# Mutating a minibinder against an archaeal glycosyl transferase family 28 domain protein

The target was the glycosyl transferase family 28 C-terminal domain-containing protein from Candidatus Woesearchaeota archaeon.

Target sequence: MKIKLNSKNKVKTEKEKTIFVTVGNGKFDQLMIKIDELIERKVITNRVIAQIGLGEYKPKHFQFFTFQDSLEDHYKKADLVISHGGPGTVFEVLRLKRKLIALPNRDRTDPRHQVEYLQAISQESAALLYCNSVEELGQKLIEAKQFKFKSYCQPSCTIHQEIIKFLEK

Starting minibinder: MSDWERIKELARERRGIELRDVRPDTLSAVLEVDGRRVRLELTKLAPGYYRLRIESDGEVAIAIIPADDDFL

Predicted structure:
């Protein structure tokens, strides 16, 4: 009878946790630059893989690609996702129940954008961590280690209820 | 029938709200409630999720609304 000792604790603790970074089809070079800096400063020790989209900055310390037909395998393998605020990306990550730090890409000019809905989700649930700017990312990564991410539940509110709530506040 | 056309029909039938197309991803309405003018925008964020923006008298509220028959 072979007894399997717990000596593989080092193997488990040495297993790299993966961070997947995605900016969709956009350009978010400042995010990639910041991630390189955080790796150099040992704030990020995880294995990092990034979709850089139309970005022109070439990461120095992590693997990257421009586009793939599907990102689902990357989301499922990641221990944490860092994404731009594109709604398609955000809700796909939340559907797959992956831990998420989301940042608005402020280089975009559409005013309906990423900030308003991300703040609404962040204020109403613990499903993601909202990161207002790349300058905050290091602190948000530290916060994420202690943050208890919850599954994003489909909202139960209705348009009628929200109008009443707004008017009666 | 597209999801947008079904939503417009349900809003009219169930709540008397006439949602109008503003952009391919956005419907809007203007209501009067207790003498106050209320502007609504409903924006498709992703499959199953809408952003509701409510504006009246310079105040704004944002909510995430599920895209099912019961959100109205």
């Amino acid at each position: 009878m072979k007894i399997k000792l717990n000596s593989k604790n080092k193997v488990k603790t040495e297993k790299e946790k993966t961070i997947f970074v995605t900016v969709g089809n956009g350009k978010f070079d400042q995010l990639m630059i910041k991630i390189d800096e955080l790796i150099e400063r040992k704030v990020i020790t995880n294995r990092v893989i990034a979709q850089i989209g139309l970005g022109e900055y070439k990461p120095k310390h992590f693997q990257f690609f421009t586009f793939q037909d599907s990102l689902e395998d990357h989301y499922k393998k990641a221990d944490l996702v860092i994404s731009h605020g594109g709604p398609g990306t955000v809700f796909e990550v939340l559907r797959l129940k992956r831990k998420l730090i989301a940042l608005p890409n402020r280089d975009r000019t559409d005013p309906r954008h990423q900030v308003e809905y991300l703040q609404a989700i962040s204020q109403e649930s613990a499903a993601l961590l909202y990161c207002n700017s790349v300058e905050e990312l290091g602190q948000k990564l530290i916060e994420a280690k202690q943050f208890k991410f919850k599954s994003y539940c489909q909202p139960s509110c209705t348009i009628h209820q929200e109008i009443i709530k707004f008017l009666e506040k | 029938m597209s999801d947008w056309e079904r939503i417009k029909e349900l809003a009219r039938e169930r709540r008397g709200i006439e949602l109008r197309d503003v952009r391919p991803d956005t419907l809007s309405a203007v209501l009067e409630v207790d003498g106050r003018r209320v502007r609504l925008e409903l924006t498709k964020l992703a499959p199953g999720y809408y952003r509701l923006r409510i504006e009246s008298d310079g105040e704004v509220a944002i909510a995430i609304i599920p895209a099912d028959d019961d959100f109205l």

All structures and binding effects described here were predicted by computation, and none is an experimental finding.

## Step 1

The starting binder received T26R, I64D and L72V. I64, on strand 6, had packed against target A120. Of the loop residues, L72 had grazed target I159 and T26 had no steady partner.

Predicted affinity was lower, and the start remained the running best. The variant could not be placed reliably on the target. Putting a carboxylate at a nonpolar contact was a plausible cause.

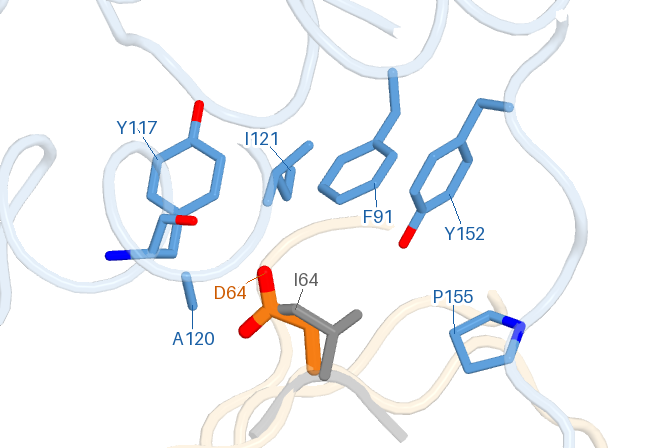
I64D (old side chain gray, new orange) is overlaid on the earlier pose near target Y117, A120 and I121 (blue). The close-ups each come from a single predicted structure, whose polar contacts are dashed; only those that persist from model to model count as bonds in the text.

## Step 2

L40D, L52E and A61D introduced acids on strands 3, 4 and 5. The original residues had rested on target I163, I159 and F166, respectively, all in one helix.

This variant was a poorer predicted binder and was dropped. No convincing complex emerged, probably because charged groups give up favorable hydration when buried against a hydrophobic surface.

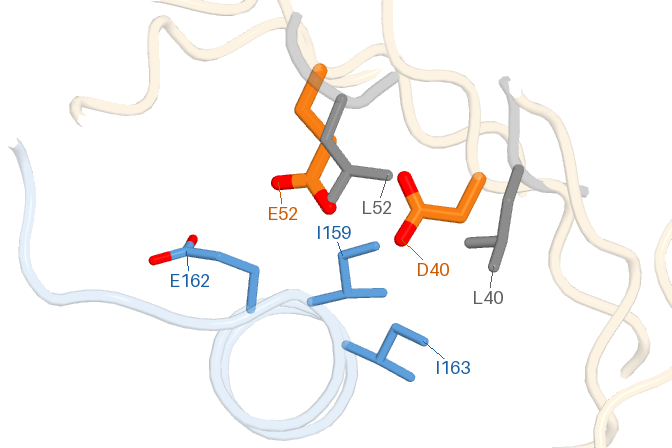
L52E and L40D are overlaid on the earlier pose beside target I159, E162 and I163.

## Step 3

I64D returned with I17L, in a loop, and R23S, on strand 1. Of the replaced residues, only I64 had a steady contact, with target A120.

The combination was expected to reduce affinity and was discarded. Its placement was uncertain. The aspartate shared with step 1 drew suspicion, although it was never tested alone.

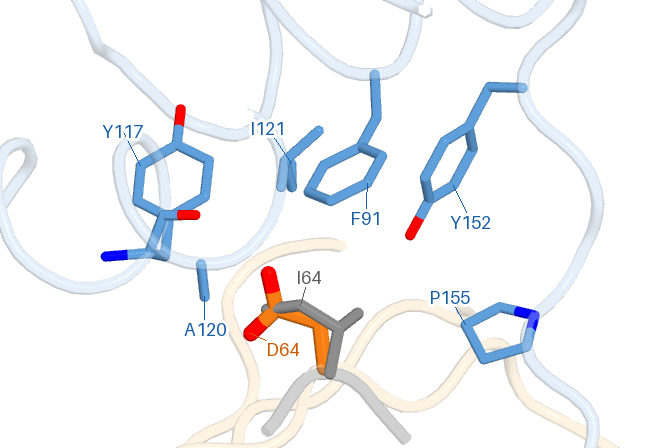
I64D is superimposed on the earlier pose near target Y117, A120 and I121.

## Step 4

L40V, E59R, A63P and I65A were made together. L40 had packed on target I163, loop residue A63 on target E162, and I65 of strand 6 on target I159. E59, on strand 5, had touched target F166 and formed a salt bridge with target K169.

Predicted affinity was much higher, making this the running best. All four positions kept their packing partners, while R59 exchanged the salt bridge for a hydrogen bond to the backbone of target F166. Elsewhere, I7 and L10 of the binder's first helix reached target I159 and H160, and binder P66 formed a backbone hydrogen bond with target T158. Smaller side chains at 40 and 65 may have let the binder settle closer, but no mutation could be credited individually.

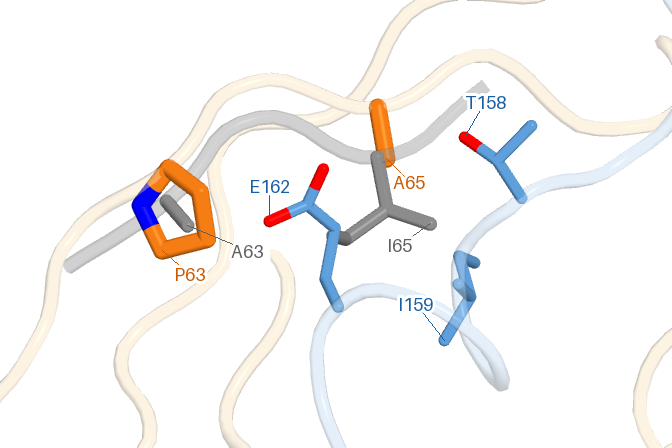
I65A and A63P are shown with target T158, I159 and E162, the old binder overlaid on the new pose.

## Step 5

R36Y, V38I and T43K all altered strand 3. R36 had hydrogen-bonded to the backbone of target L167, V38 had packed on that leucine, and T43 had brushed target H113.

The variant was predicted to bind far more weakly and was set aside. With no dependable pose, the cause was unclear. Tyrosine may have failed to replace arginine's hydrogen bond, or isoleucine may have crowded the leucine.

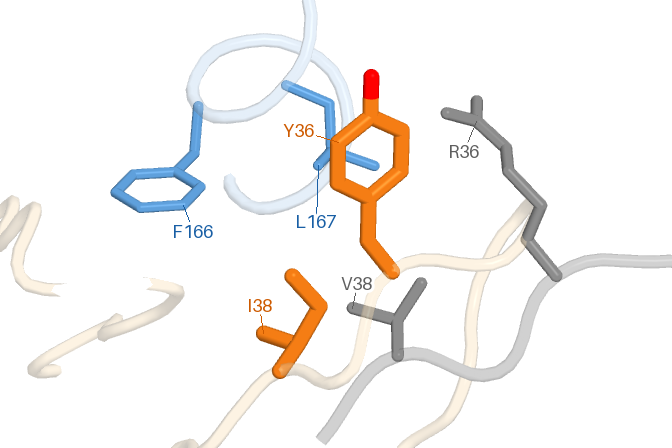
V38I and R36Y are shown beside target F166 and L167.

## Step 6

Next came R6K, S56A and A61L. S56, on strand 4, and A61 had both lain against target F166, whereas helical R6 had no lasting contact.

These mutations were expected to reduce affinity sharply and were not kept. The binding arrangement was unresolved. Leucine may have been too bulky where alanine had accommodated the aromatic ring.

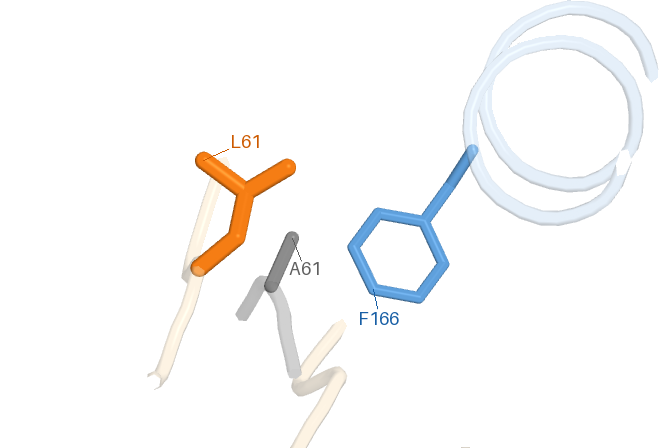
A61L is shown next to target F166.

## Step 7

P47T and P66Y replaced two prolines, and R59E restored a starting residue. Loop residue P47 had packed on target F91, and R59 had bonded to the backbone of target F166. P66, on strand 6, had touched target P155 and shared a backbone hydrogen bond with target T158.

The result was a much poorer predicted binder, leaving the running best unchanged. No trustworthy pose was found. Glutamate cannot donate arginine's hydrogen bond, and tyrosine may have fitted badly against the target loop.

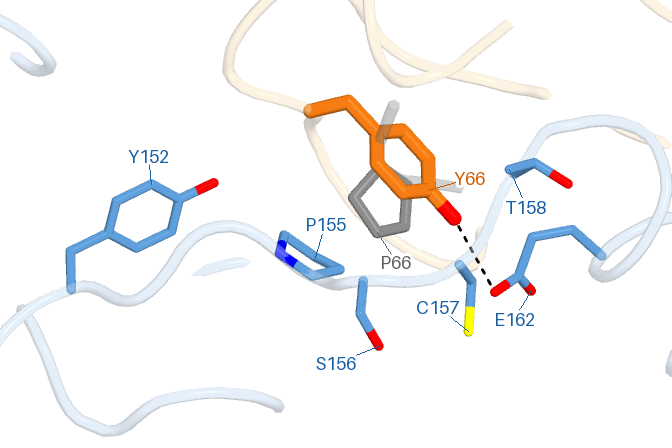
P66Y is shown along the target loop containing P155, S156, C157 and T158.

## Step 8

P47E, R59E, A61V and I64D were combined. In the running best, P47 had contacted target F91, R59 and A61 target F166, and I64 target E116.

Predicted affinity was far lower, so none was retained. Although the pose was uncertain, D64 would likely have repelled target E116, and E47 would have offered charge to an aromatic surface.

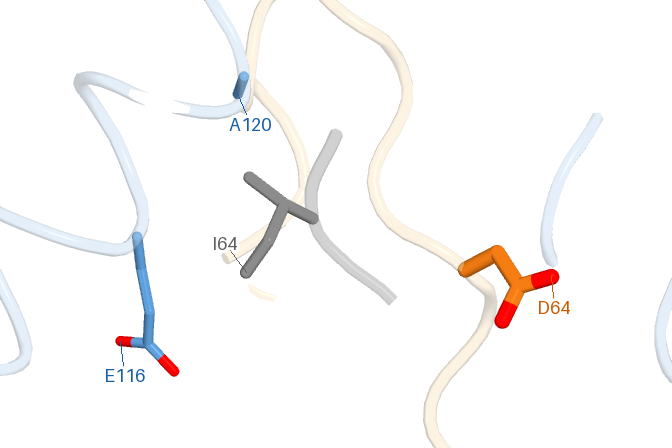
I64D is overlaid on the earlier pose near target E116 and A120.

## Step 9

This step introduced L45E, P47S and V60E. L45, on strand 3, had nestled against target H113, E116 and Y117. P47 had covered target F91, and V60 of strand 5 had only skimmed target F166.

The design was predicted to bind much more weakly and was abandoned. It had no reliable docking arrangement. Lost hydrophobic packing, together with another acid near target E116, offered a likely explanation.

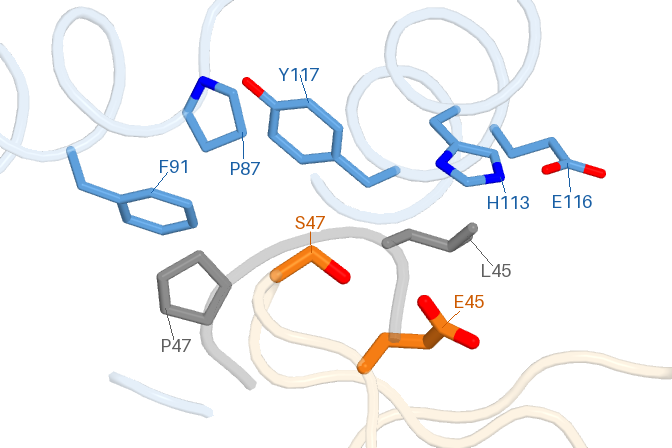
L45E and P47S are overlaid on the earlier pose by target F91, H113, E116 and Y117.

## Step 10

The running best received G48Y, I54L and P66T. Loop residue G48 had scarcely reached target Q154, and I54 of strand 4 had packed on target E162, I163 and F166. P66 had lain against target P155 and T158.

The set was expected to enhance affinity and became the running best. Y48 packed on target Q154 and P155, while L54 kept target I163 and F166. T66 retained the backbone pairing with target T158 and added hydrogen bonds to that residue and the backbone of target S156. Binder Y49 gained a hydrogen bond to target Y152, and binder D68 took over from A67 in bonding to target Q154.

Unlike proline, threonine offers a backbone NH and a hydroxyl, which probably suited this loop's exposed polar groups. The tyrosine's added surface may also have helped.

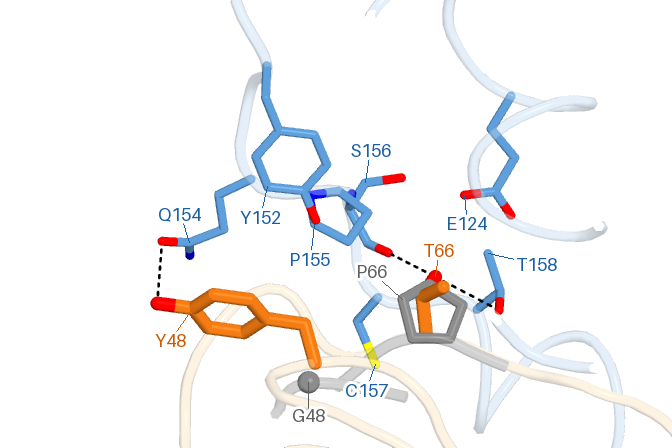
P66T and G48Y are shown with target Q154, P155, S156 and T158.

## Step 11

V40L, Y48G, A65I and T66P each restored a starting residue. V40 and A65 had packed on target I163 and I159, Y48 on target Q154 and P155, and T66 had hydrogen-bonded to target S156 and T158.

Predicted affinity was markedly lower, and the reversions were rejected. No credible pose remained, consistent with stripping contacts from the target loop while restoring bulk against its neighboring helix.

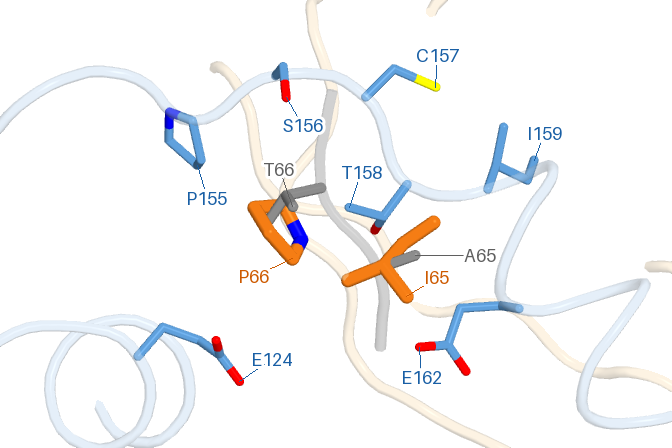
T66P and A65I are shown beside target P155, S156, T158 and I159.

## Step 12

L54I, E55M and I64S followed. L54 had rested on target I163 and F166, its strand neighbor E55 had grazed target F166, and I64 had packed on target E116.

This was a far poorer predicted binder and was not carried forward. I54 regained target E162 and M55 stayed marginal, but S64 left target E116 and only brushed target E162. Binder A67 gained target C157 and I159, while binder I7 lost target I159 and H160 and binder L10 lost target C157. The reduced packing by position 64 and the binder's helix may have outweighed the gains.

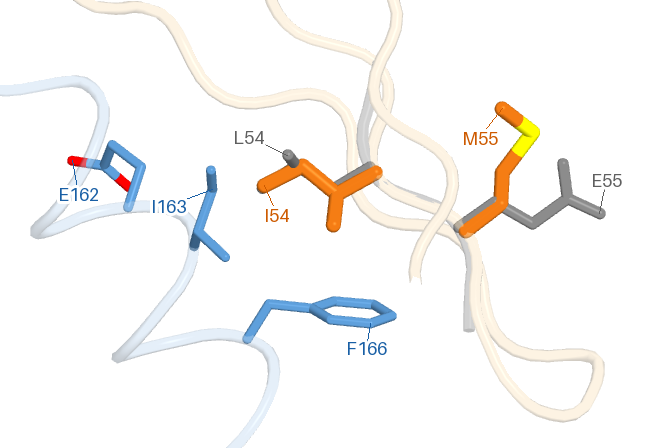
L54I and E55M are shown near target E162, I163 and F166.

## Step 13

V33P, V40F, P47L and A61S changed four nonpolar contacts. V33, on strand 2, had met target L167, while V40, P47 and A61 had met target I163, F91 and F166, respectively.

The mutant was predicted to bind far more weakly and was dropped. Its position on the target was indeterminate. Proline could have disrupted the strand, and phenylalanine could have overfilled the space at 40.

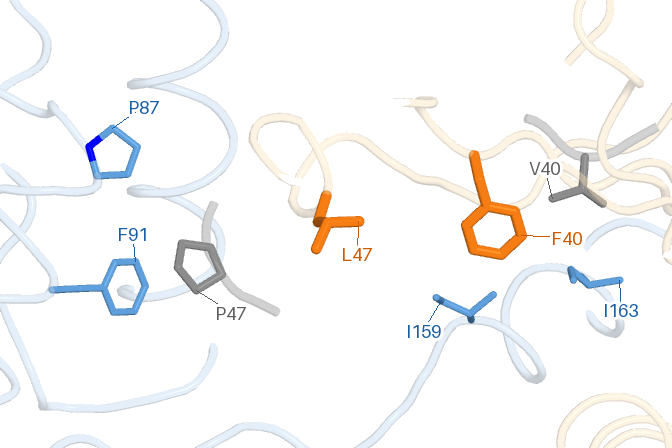
P47L and V40F are overlaid on the earlier pose near target F91 and I163.

## Step 14

Y48I, R51Y and I64Q were tried together. Y48 had covered target Q154 and P155. R51, on strand 4, had formed a salt bridge with target E116 despite lying near the positive target R112, and I64 had packed on the same glutamate.

A large reduction in affinity was expected, so the running best stood. No pose was well supported. Losing the salt bridge and nearby nonpolar packing may have cost more than relieving the charge repulsion gained.

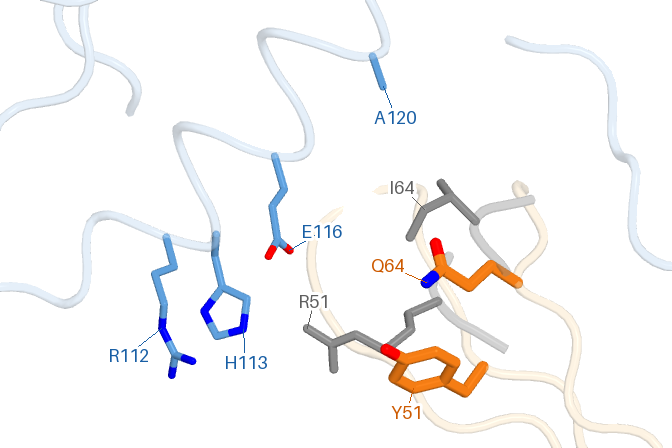
R51Y and I64Q are shown with target R112, H113, E116 and A120.

## Step 15

The next mutations were P24E, I64V and D69E. P24, on strand 1, had no steady partner, I64 had packed on target E116, and loop residue D69 had lightly touched target Q154.

Predicted affinity was higher, and this became the running best. V64 still packed on target E116, and neither new glutamate made a steady contact, so the contacts did not explain the gain. Unlike the aspartate, serine and glutamine tried at 64, valine preserved a nonpolar, beta-branched side chain suited to a strand.

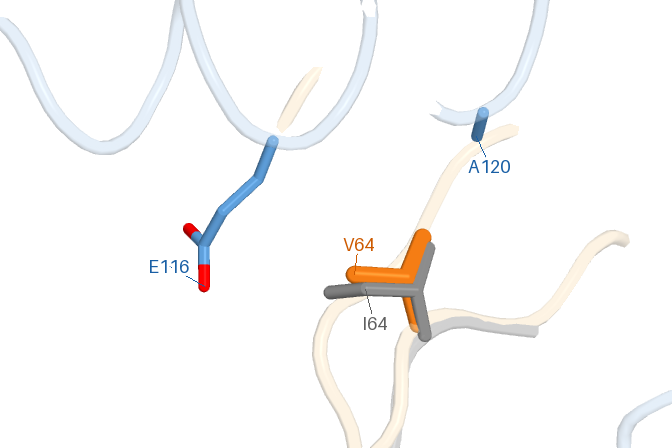
I64V is shown beside target E116 and A120.

## Step 16

R51T, L52M, A65N and A67L were introduced. R51 had paired with target E116, L52 had packed on target I159 and E162, and A65 on target I159. Loop residue A67 had skirted target P155, S156, C157 and I159.

The variant was a much poorer predicted binder and was discarded. The complex could not be modelled with confidence. Removing the salt bridge and placing a larger, polar asparagine against isoleucine were both plausible liabilities.

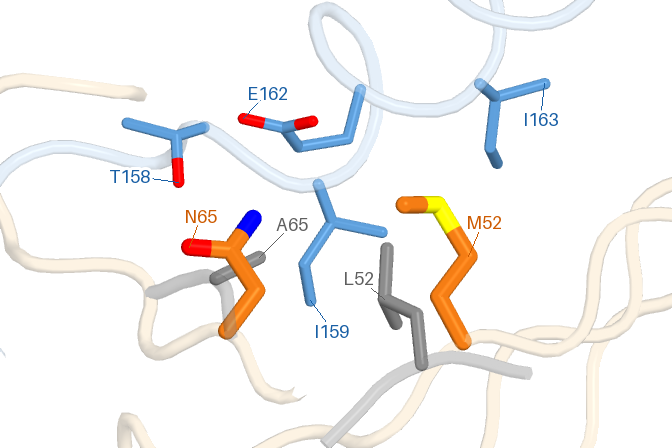
A65N and L52M are overlaid on the earlier pose near target I159, E162 and I163.

## Step 17

I7Y and L10Q altered the first helix, and L31M altered strand 2. I7 had packed on target I159 and H160, L10 on target C157 and H160, and L31 had just reached target I163.

The design was predicted to bind more weakly and was not adopted. M31 packed on target I163 and binder V64 gained target A120, but Y7 and Q10 made no steady contacts. Binder R15 and I17 also lost target I164, and R15 lost its salt bridge with target E168. The binder's helix apparently needed its aliphatic side chains to stay engaged.

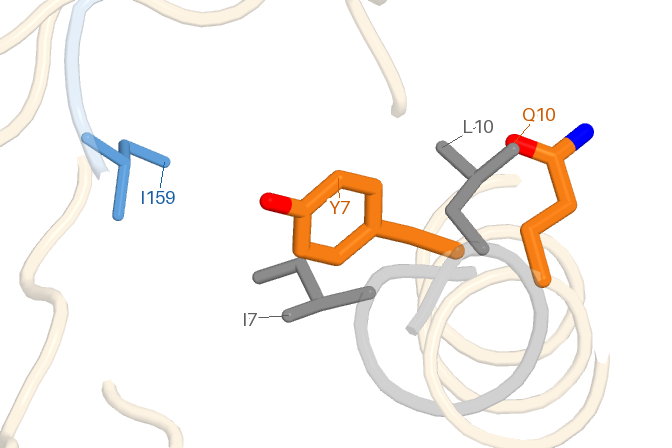
I7Y and L10Q are shown near target I159, the old binder overlaid on the new pose.

## What the predictions favor

The best design overall came from step 15 and also carried the mutations of steps 4 and 10. Its predicted affinity was much higher than the start's, and its interface was modelled with confidence.

Final sequence: MSDWERIKELARERRGIELRDVREDTLSAVLEVDGRRVRVELTKLAPYYYRLRLESDGRVAIPVATADEDFL

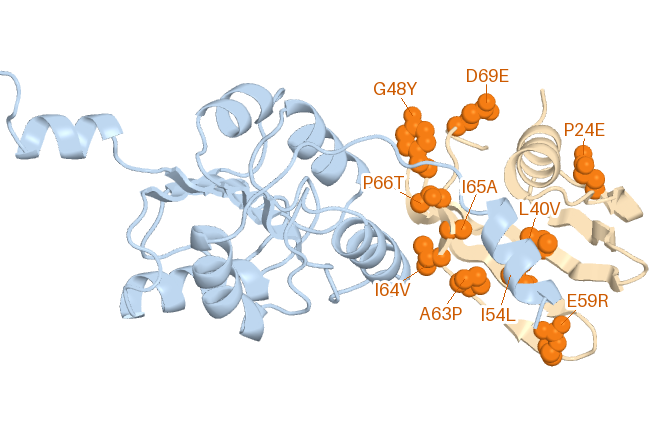
The final complex shows the target in pale blue, the binder in pale orange and the side chains changed from the start as orange spheres.

Because mutations always came in groups, individual preferences remain inferences. Against the target helix bearing I159, I163, F166 and L167, the predictions favored closely fitted nonpolar residues: binder V33, V38, V40, L52, L54, A61 and A65, supported by I7 and L10. Binder R36 and R59 supplied hydrogen bonds to the backbone near that helix's end, and R15 paired with target E168.

Along the target loop from Y152 to T158, they favored aromatic packing and hydrogen bonding from binder Y48 and Y49, with a small polar residue, T66, pairing with the backbone. Around target F91, E116 and Y117, they favored nonpolar L45, P47 and V64 on the binder, plus the positive charge of R51.

The predictions argued against acids facing the hydrophobic helix or target E116, extra bulk at binder positions 40, 61 and 65, polar residues at 64, and replacing P47 or the helical contacts I7 and L10.